Biochemist: The target is the uncharacterized protein MJ0912 from Methanocaldococcus jannaschii.

Its sequence is: MVKSMIAVISDIHSNLEALNAVLNDIKNRGIKKIFCLGDIVGYGANPNECVELIRDLNCLSVVGNHDYGVLGKESLDYFNKYGAIAILWTKKVIKNENLKFLDSLPLIIEENIKGKKVIFSHANPKHPEIWEYLFPDYVDDVFNYGDLIFVGHSHIPFVNSEEGNLLLHEGKIYLDEDKKYLINPGSVGQPRDGINKASYCIFDEKDFKIEIVRVEYDIKKAYEKIVKNRLPEWLGERLFLGR

The starting minibinder is: SENYTMAELQELRATAVMILEDAQRELQELEDAGDEGSENVARKAWLRGLIKQARRFIRKLERAEEALA

Modelled complex:
């Protein structure tokens, strides 16, 4: 049934072209329920449009570290210089109502899905405001926090069990209902796994399956908007590289 | 990367200066208009904070450039 499928998106980073491509793919698959793992803003040229799309979808979302940076809740010293400049620029151009929306987002969402405890967090849910990365080979104590744990932040899509990595980059995997999993949908707006396609994932609760999906988008247009707004050119160039 | 070239630092500083100047211009326009509505009061305060952050960031870039010189 259509209501058995959940899309999970993350690390949009103000990339409107990538976000639109992903949302169109989700719509074409008939998926209605969407969770966002944060970093809606930062790096890219369309912070207002991306925030407005997420708000208007009634998407359930957590907050990420770049969202905190734009809110003034994280020091600029935490970020590398390209992240910091993008946060400063975003603060100049973001509309107040979109800032209020970002300020309303929780650090963690917990759901019960078919008797499973499902956690949505931008980073390690152990201390979510520390923004600790969880990488594809992580198999440690995060599994104490839930049965299915969705995280973003690294911009690298993967599925791990307690025994190790099961999936990287793209593909489908059937989950064992008796096991625990850490899932990263990858980045919509700034993939860092060497593949220059937007990334998101689908959880099918009926079949107990995860699919990591890659979606082509108009990278050139995203790049041109970054340059047109006089943001550093590397922020656009990296999109072609998936870095 | 923590190892920035002089060219990268100079481009980052140029962008930071653009942000600073845009914020200063908007703040001046709001002050000249004299609108004391709550939204404009909040916006002026926001812009003053942004101006402080941009100036601090520019100084950090200038120090990084001096260290490479």
């Amino acid at each position: 049934m259509v209501k058995s499928m959940i899309a999970v998106i993350s690390d949009i980073h103000s990339n409107l072209e990538a976000l639109n491509a992903v949302l169109n793919d989700i719509k074409n698959r008939g998926i209605k329920k969407i969770f966002c793992l944060g970093d809606i803003v930062g790096y890219g040229a369309n912070p207002n449009e991306c925030v407005e799309l997420i708000r208007d979808l009634n998407c359930l979302s957590v907050v990420g570290n770049h969202d905190y940076g734009v809110l003034g809740k994280e020091s600029l010293d935490y970020f590398n210089k390209y992240g910091a400049i993008a946060i400063l620029w975003t603060k100049k151009v973001i509309k107040n109502e979109n800032l209020k929306f970002l300020d309303s987002l929780p650090l963690i969402i917990e759901e019960n899905i078919k008797g499973k405890k499902v956690i949505f967090s931008h980073a390690n849910p152990k201390h979510p405001e520390i923004w600790e990365y969880l990488f594809p080979d992580y198999v440690d104590d995060v599994f104490n926090y839930g049965d299915l744990i969705f995280v973003g932040h690294s911009h690298i899509p993967f599925v791990n069990s307690e025994e190790g990595n099961l999936l990287l980059h793209e593909g489908k995997i059937y989950l064992d209902e008796d096991k625990k999993y850490l899932i990263n949908p990858g980045s919509v707006g700034q993939p860092r796994d060497g593949i220059n396609k937007a990334s998101y994932c689908i959880f099918d609760e009926k079949d107990f399956k995860i699919e990591i999906v890659r979606v082509e988008y108009d990278i050139k247009k995203a790049y041109e908007k970054i340059v047109k707004n006089r943001l550093p050119e590397w922020l656009g160039e990296r999109l072609f590289l998936g870095r | 990367s923590e190892n920035y070239t002089m060219a990268e630092l100079q481009e980052l500083r140029a962008t930071a200066v653009m942000i600073l100047e845009d914020a200063q211009r908007e703040l001046q326009e709001l002050e000249d208009a004299g609108d004391e509505g709550s939204e404009n009061v909040a916006r002026k305060a926001w812009l003053r904070g942004l101006i402080k952050q941009a100036r601090r960031f520019i100084r950090k870039l200038e120090r990084a450039e001096e260290a490479l010189a």

Structural biologist: However plausible they seem, all the structures and binding effects here are computed, not measured.

Biochemist: Is there any binding benefit from A23→W, in the binder's first helix?

Structural biologist: None. It's a large predicted liability. Alanine rests against target K92, and tryptophan reaches L88 too. Although new contacts appear elsewhere, binder E11 lets go of target P232 and E233, and binder L12 leaves target I85. The bulky ring may be levering the helix out of place.

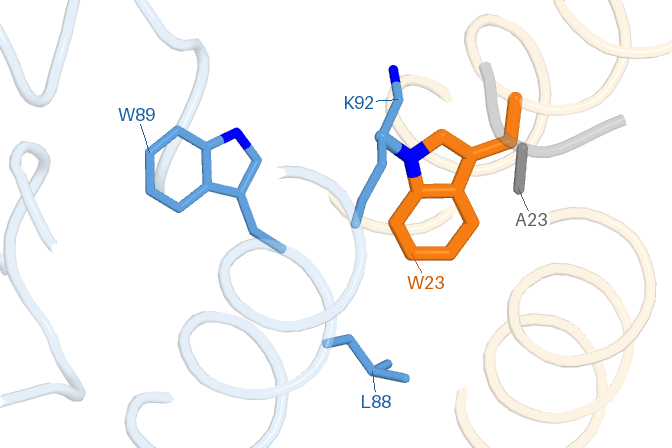
A23→W beside target L88, W89 and K92, with the old side chain gray, the new one orange and target residues blue. Each close-up shows one of several predicted models, with close polar atoms joined by dashes; a bond that most other predictions lack is treated as absent in the text.

Biochemist: Rate Q53→G, in the second helix.

Structural biologist: Neutral for predicted binding, most likely. Glutamine touches target L76 and hydrogen-bonds to K91, whereas glycine only grazes L76 and L88. That hydrogen bond seems dispensable. The starting design remains the baseline.

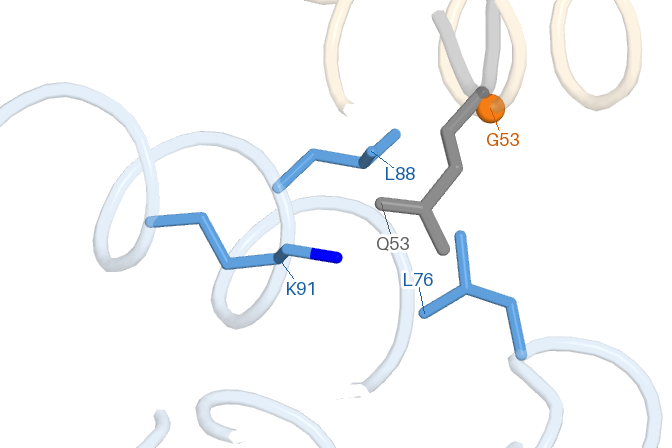
Q53→G with target L76, L88 and K91.

Biochemist: Does I19→V make a better or a worse binder?

Structural biologist: A better one, as modelled. In the first helix, isoleucine meets target I85, L88 and W89; valine keeps the latter two. Being a carbon smaller, it may fit this hydrophobic patch more comfortably, though the contacts alone don't explain the gain. This candidate becomes the baseline.

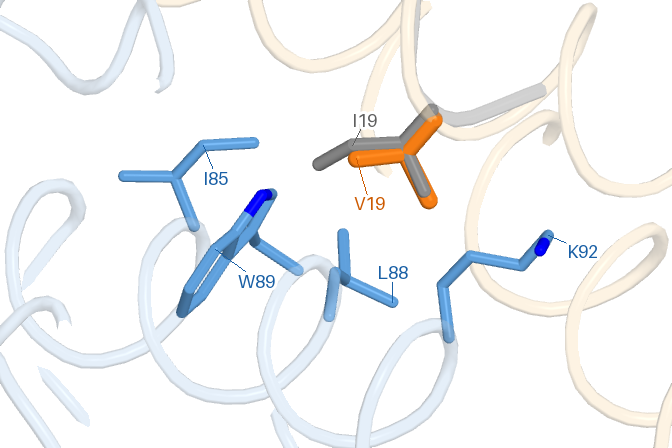
I19→V with target I85, L88, W89 and K92.

Biochemist: Any benefit from F57→W?

Structural biologist: No predicted benefit, no harm. From the second helix, phenylalanine already covers target K81, A84, I85 and L88. Tryptophan keeps those and adds L76, so either aromatic ring appears adequate. F57 stays.

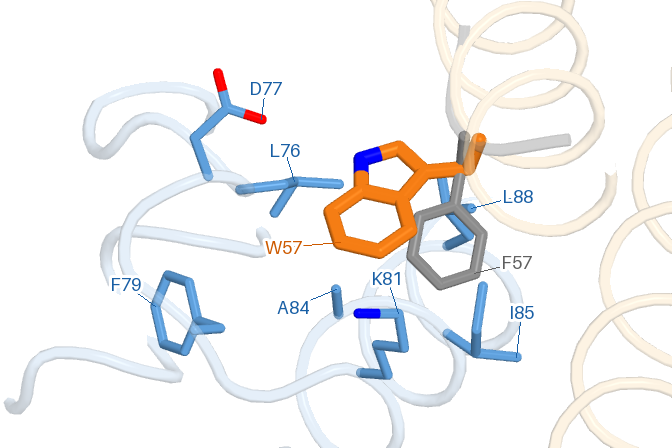
F57→W among target L76, K81, A84, I85 and L88.

Biochemist: How do you rate A42→E together with E65→M?

Structural biologist: Beneficial, the predictions say, and both enter the baseline. Neither second-helix position holds a steady contact with the target before or after, so the interface offers no explanation, and neither replacement can take the credit alone.

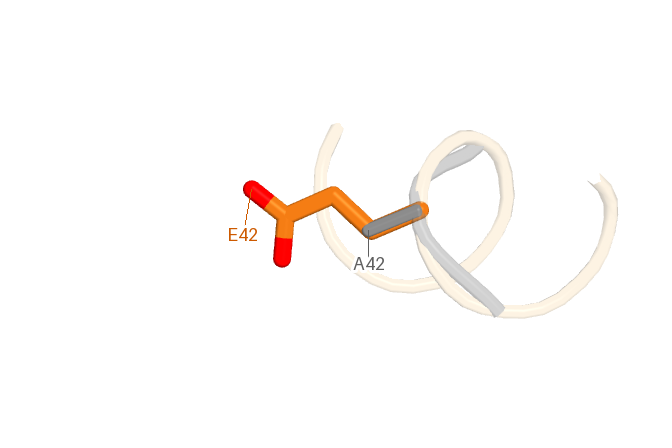
A42→E, with no target residue near enough to draw.

Biochemist: Is the binder better or worse with L50→K?

Structural biologist: Far worse, by prediction. This second-helix leucine nestles against target L88, K91 and K92. With lysine, the binder can't be placed reliably on the target at all. A likely cause is swapping a hydrophobic anchor for a positive charge beside two target lysines.

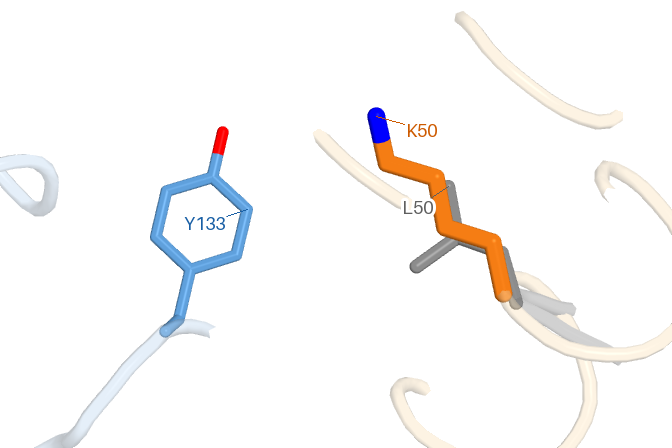
L50→K, with the old binder overlaid on the new pose and target Y133 drawn.

Biochemist: Does binding gain anything from M18→Q?

Structural biologist: No gain or loss is expected. Methionine, in the first helix, lies against target R230. Glutamine keeps that contact and hydrogen-bonds to R230 and the backbone of N229, while binder R56 loses its salt bridge to target D77. Those effects may cancel, and the baseline keeps M18.

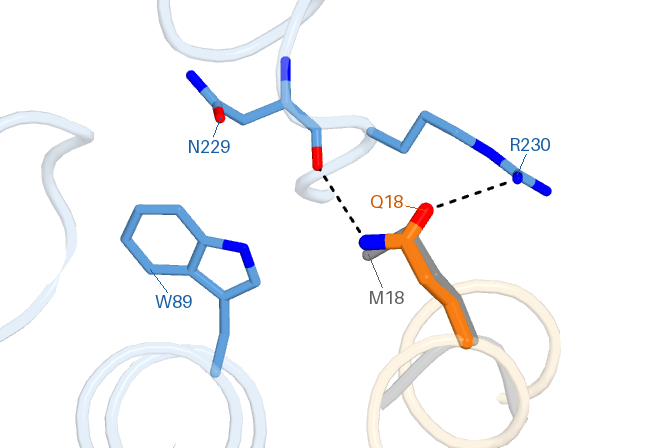
M18→Q with target W89, N229 and R230.

Biochemist: Rate the replacement E8→M.

Structural biologist: Harmful to predicted binding, most likely. The first-helix glutamate only brushes target Y82, while methionine settles against it. Closer contact doesn't explain the decline; perhaps this position suits a polar side chain that can interact with water or the tyrosine hydroxyl.

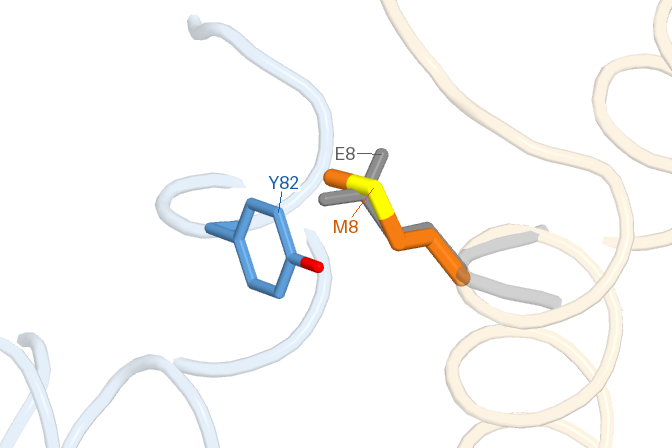
E8→M beside target Y82.

Biochemist: Would W46→H give a better or a worse binder?

Structural biologist: A worse one, as computed. Both rings reach from the second helix to target K91 and L99, and both hydrogen-bond to the K91 backbone. Histidine is smaller and more polar, so it probably buries less hydrophobic surface. New links from binder E42 to target N96 and K100 don't rescue the candidate.

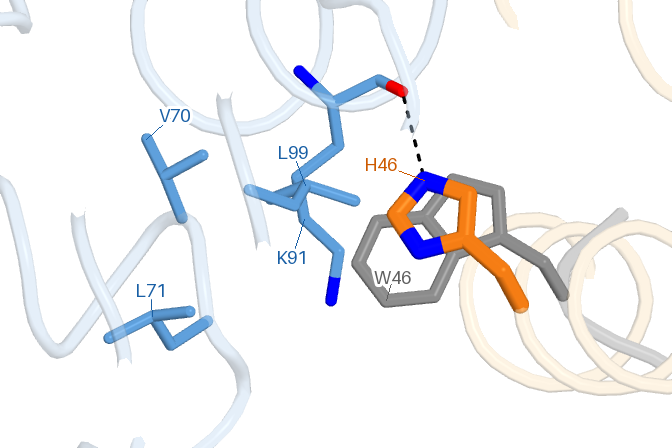
W46→H with target V70, L71, K91 and L99.

Biochemist: Any benefit from pairing E11→Q with D22→S, both in the first helix?

Structural biologist: None. The pair is a predicted liability. Glutamine preserves the contact with target P232 and the hydrogen bond to the E233 backbone, while removing a negative charge near E233. Serine hydrogen-bonds to target K92, which aspartate simply touches. Those changes look harmless, so the decline is unexplained and can't be assigned to either replacement.

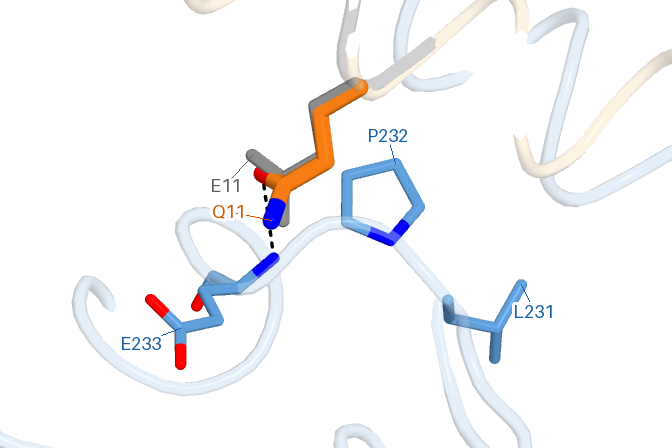
E11→Q with target L231, P232 and E233.

Biochemist: What's your rating of L12→M?

Structural biologist: Neutral, according to the predictions. This first-helix leucine sits against target K81, Y82 and I85. Methionine gives up I85 but keeps the others, and its flexible hydrophobic chain apparently serves about as well. L12 remains.

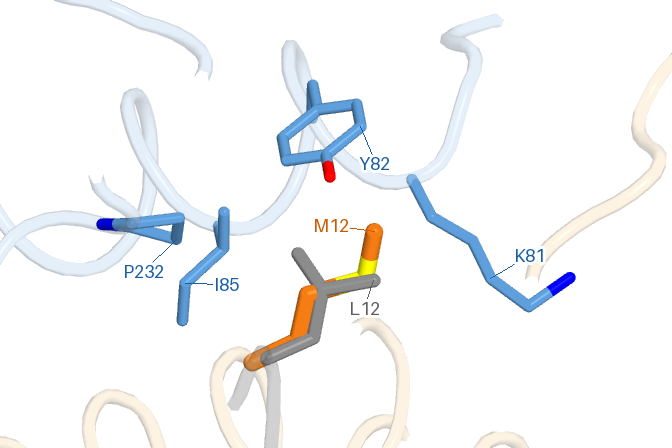
L12→M with target K81, Y82, I85 and P232.

Biochemist: Does E11→F leave the binder better or worse?

Structural biologist: Much worse in predicted binding. Phenylalanine touches target L231 as well as P232, but can't make glutamate's hydrogen bond to the E233 backbone. Binder T15 also stops packing against target L231 and P232. The ring may be displacing its neighbor from that loop while sacrificing a polar attachment.

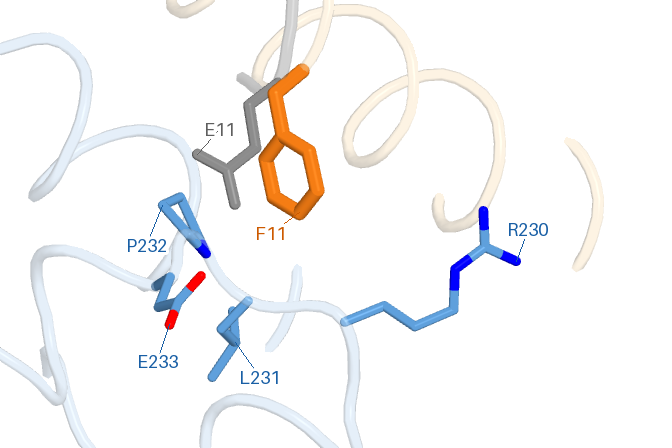
E11→F with target R230, L231, P232 and E233.

Biochemist: Is there a benefit from V19→I with A54→L?

Structural biologist: No benefit and no harm, as modelled. Isoleucine adds target I85 and K92 to valine's L88 and W89. In the second helix, leucine presses against target L88, which alanine scarcely reaches. Since valine beats isoleucine when compared alone, binder L54 may be offsetting the reversal, but it isn't tried separately. Neither is kept.

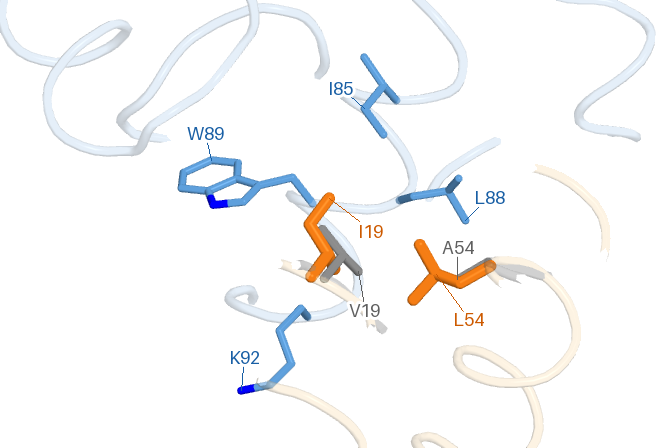
V19→I and A54→L with target I85, L88, W89 and K92.

Biochemist: Rate E11→L plus W46→D.

Structural biologist: Severely harmful, by prediction. Leucine gives up glutamate's hold on target P232 and E233, and aspartate loses tryptophan's hold on target K91 and L99. Neither finds a stable partner. Each helix seems to lose an anchor, though this candidate can't separate their costs. The baseline retains E11 and W46.

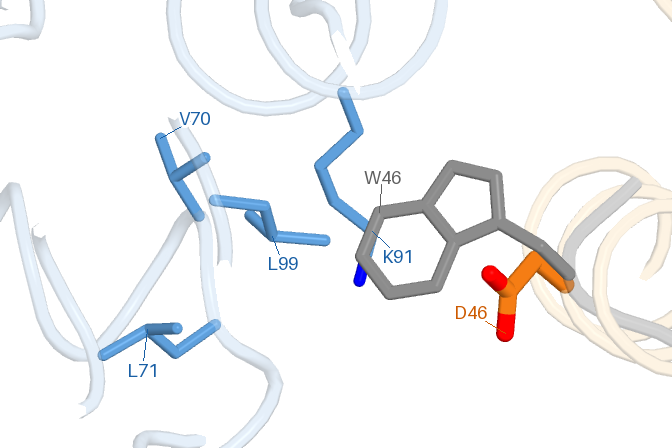
W46→D with target V70, L71, K91 and L99.

Biochemist: Does Q53→L make a better or a worse binder?

Structural biologist: A slightly better one, as computed. Leucine keeps the contact with target L76 and trades the hydrogen bond to K91 for nonpolar contact with it. Glycine's neutral result suggests that bond is worth little, and leucine may add a little hydrophobic burial. It joins the baseline.

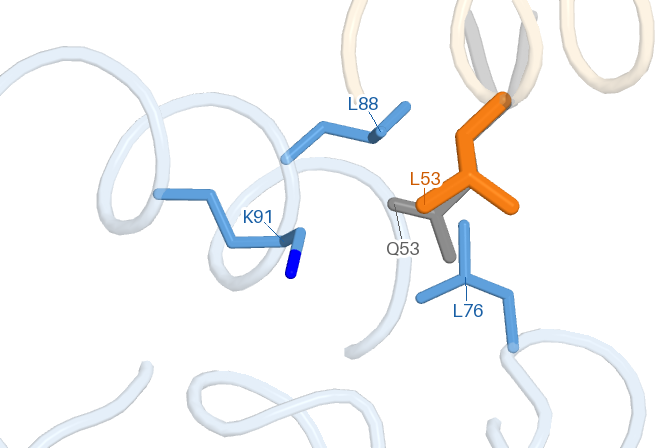
Q53→L with target L76, L88 and K91.

Biochemist: Which design is best overall?

Structural biologist: The one carrying I19→V, A42→E, Q53→L and E65→M. It's predicted to be far better than the start, with a confidently modelled interface.

Its sequence is: SENYTMAELQELRATAVMVLEDAQRELQELEDAGDEGSENVERKAWLRGLIKLARRFIRKLERAMEALA

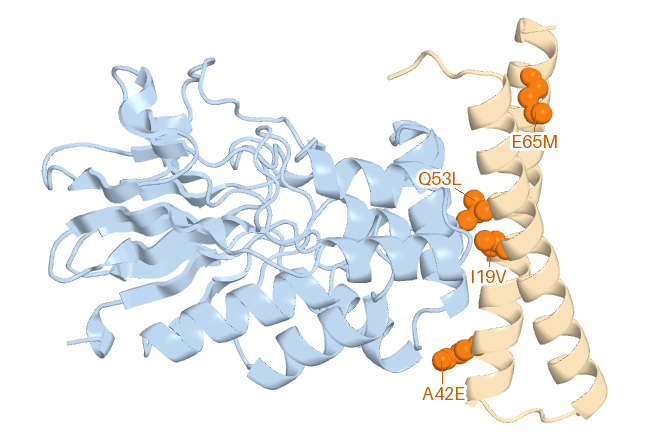
The final complex, with the target pale blue, the binder pale orange and side chains differing from the start as orange spheres.

Biochemist: What does this target want from a binder?

Structural biologist: The predictions favor a hydrophobic face against target I85, L88, W89 and the neighboring lysines. On the binder, that means leucine or methionine at 12, valine at 19, tryptophan at 46, leucine at 50, an aromatic ring at 57 and, marginally, leucine at 53. Around that face they favor polar contacts: binder E11 and T15 hydrogen-bond to the target backbone at E233 and R230, binder E26 pairs with target K92, and binder R56 and K60 pair with target D77, though of these only E11 is varied. They disfavor bulky rings at binder positions 11 and 23, methionine at 8, lysine at 50 and a smaller, more polar residue at 46. Extra contacts alone are a poor guide to better predicted binding.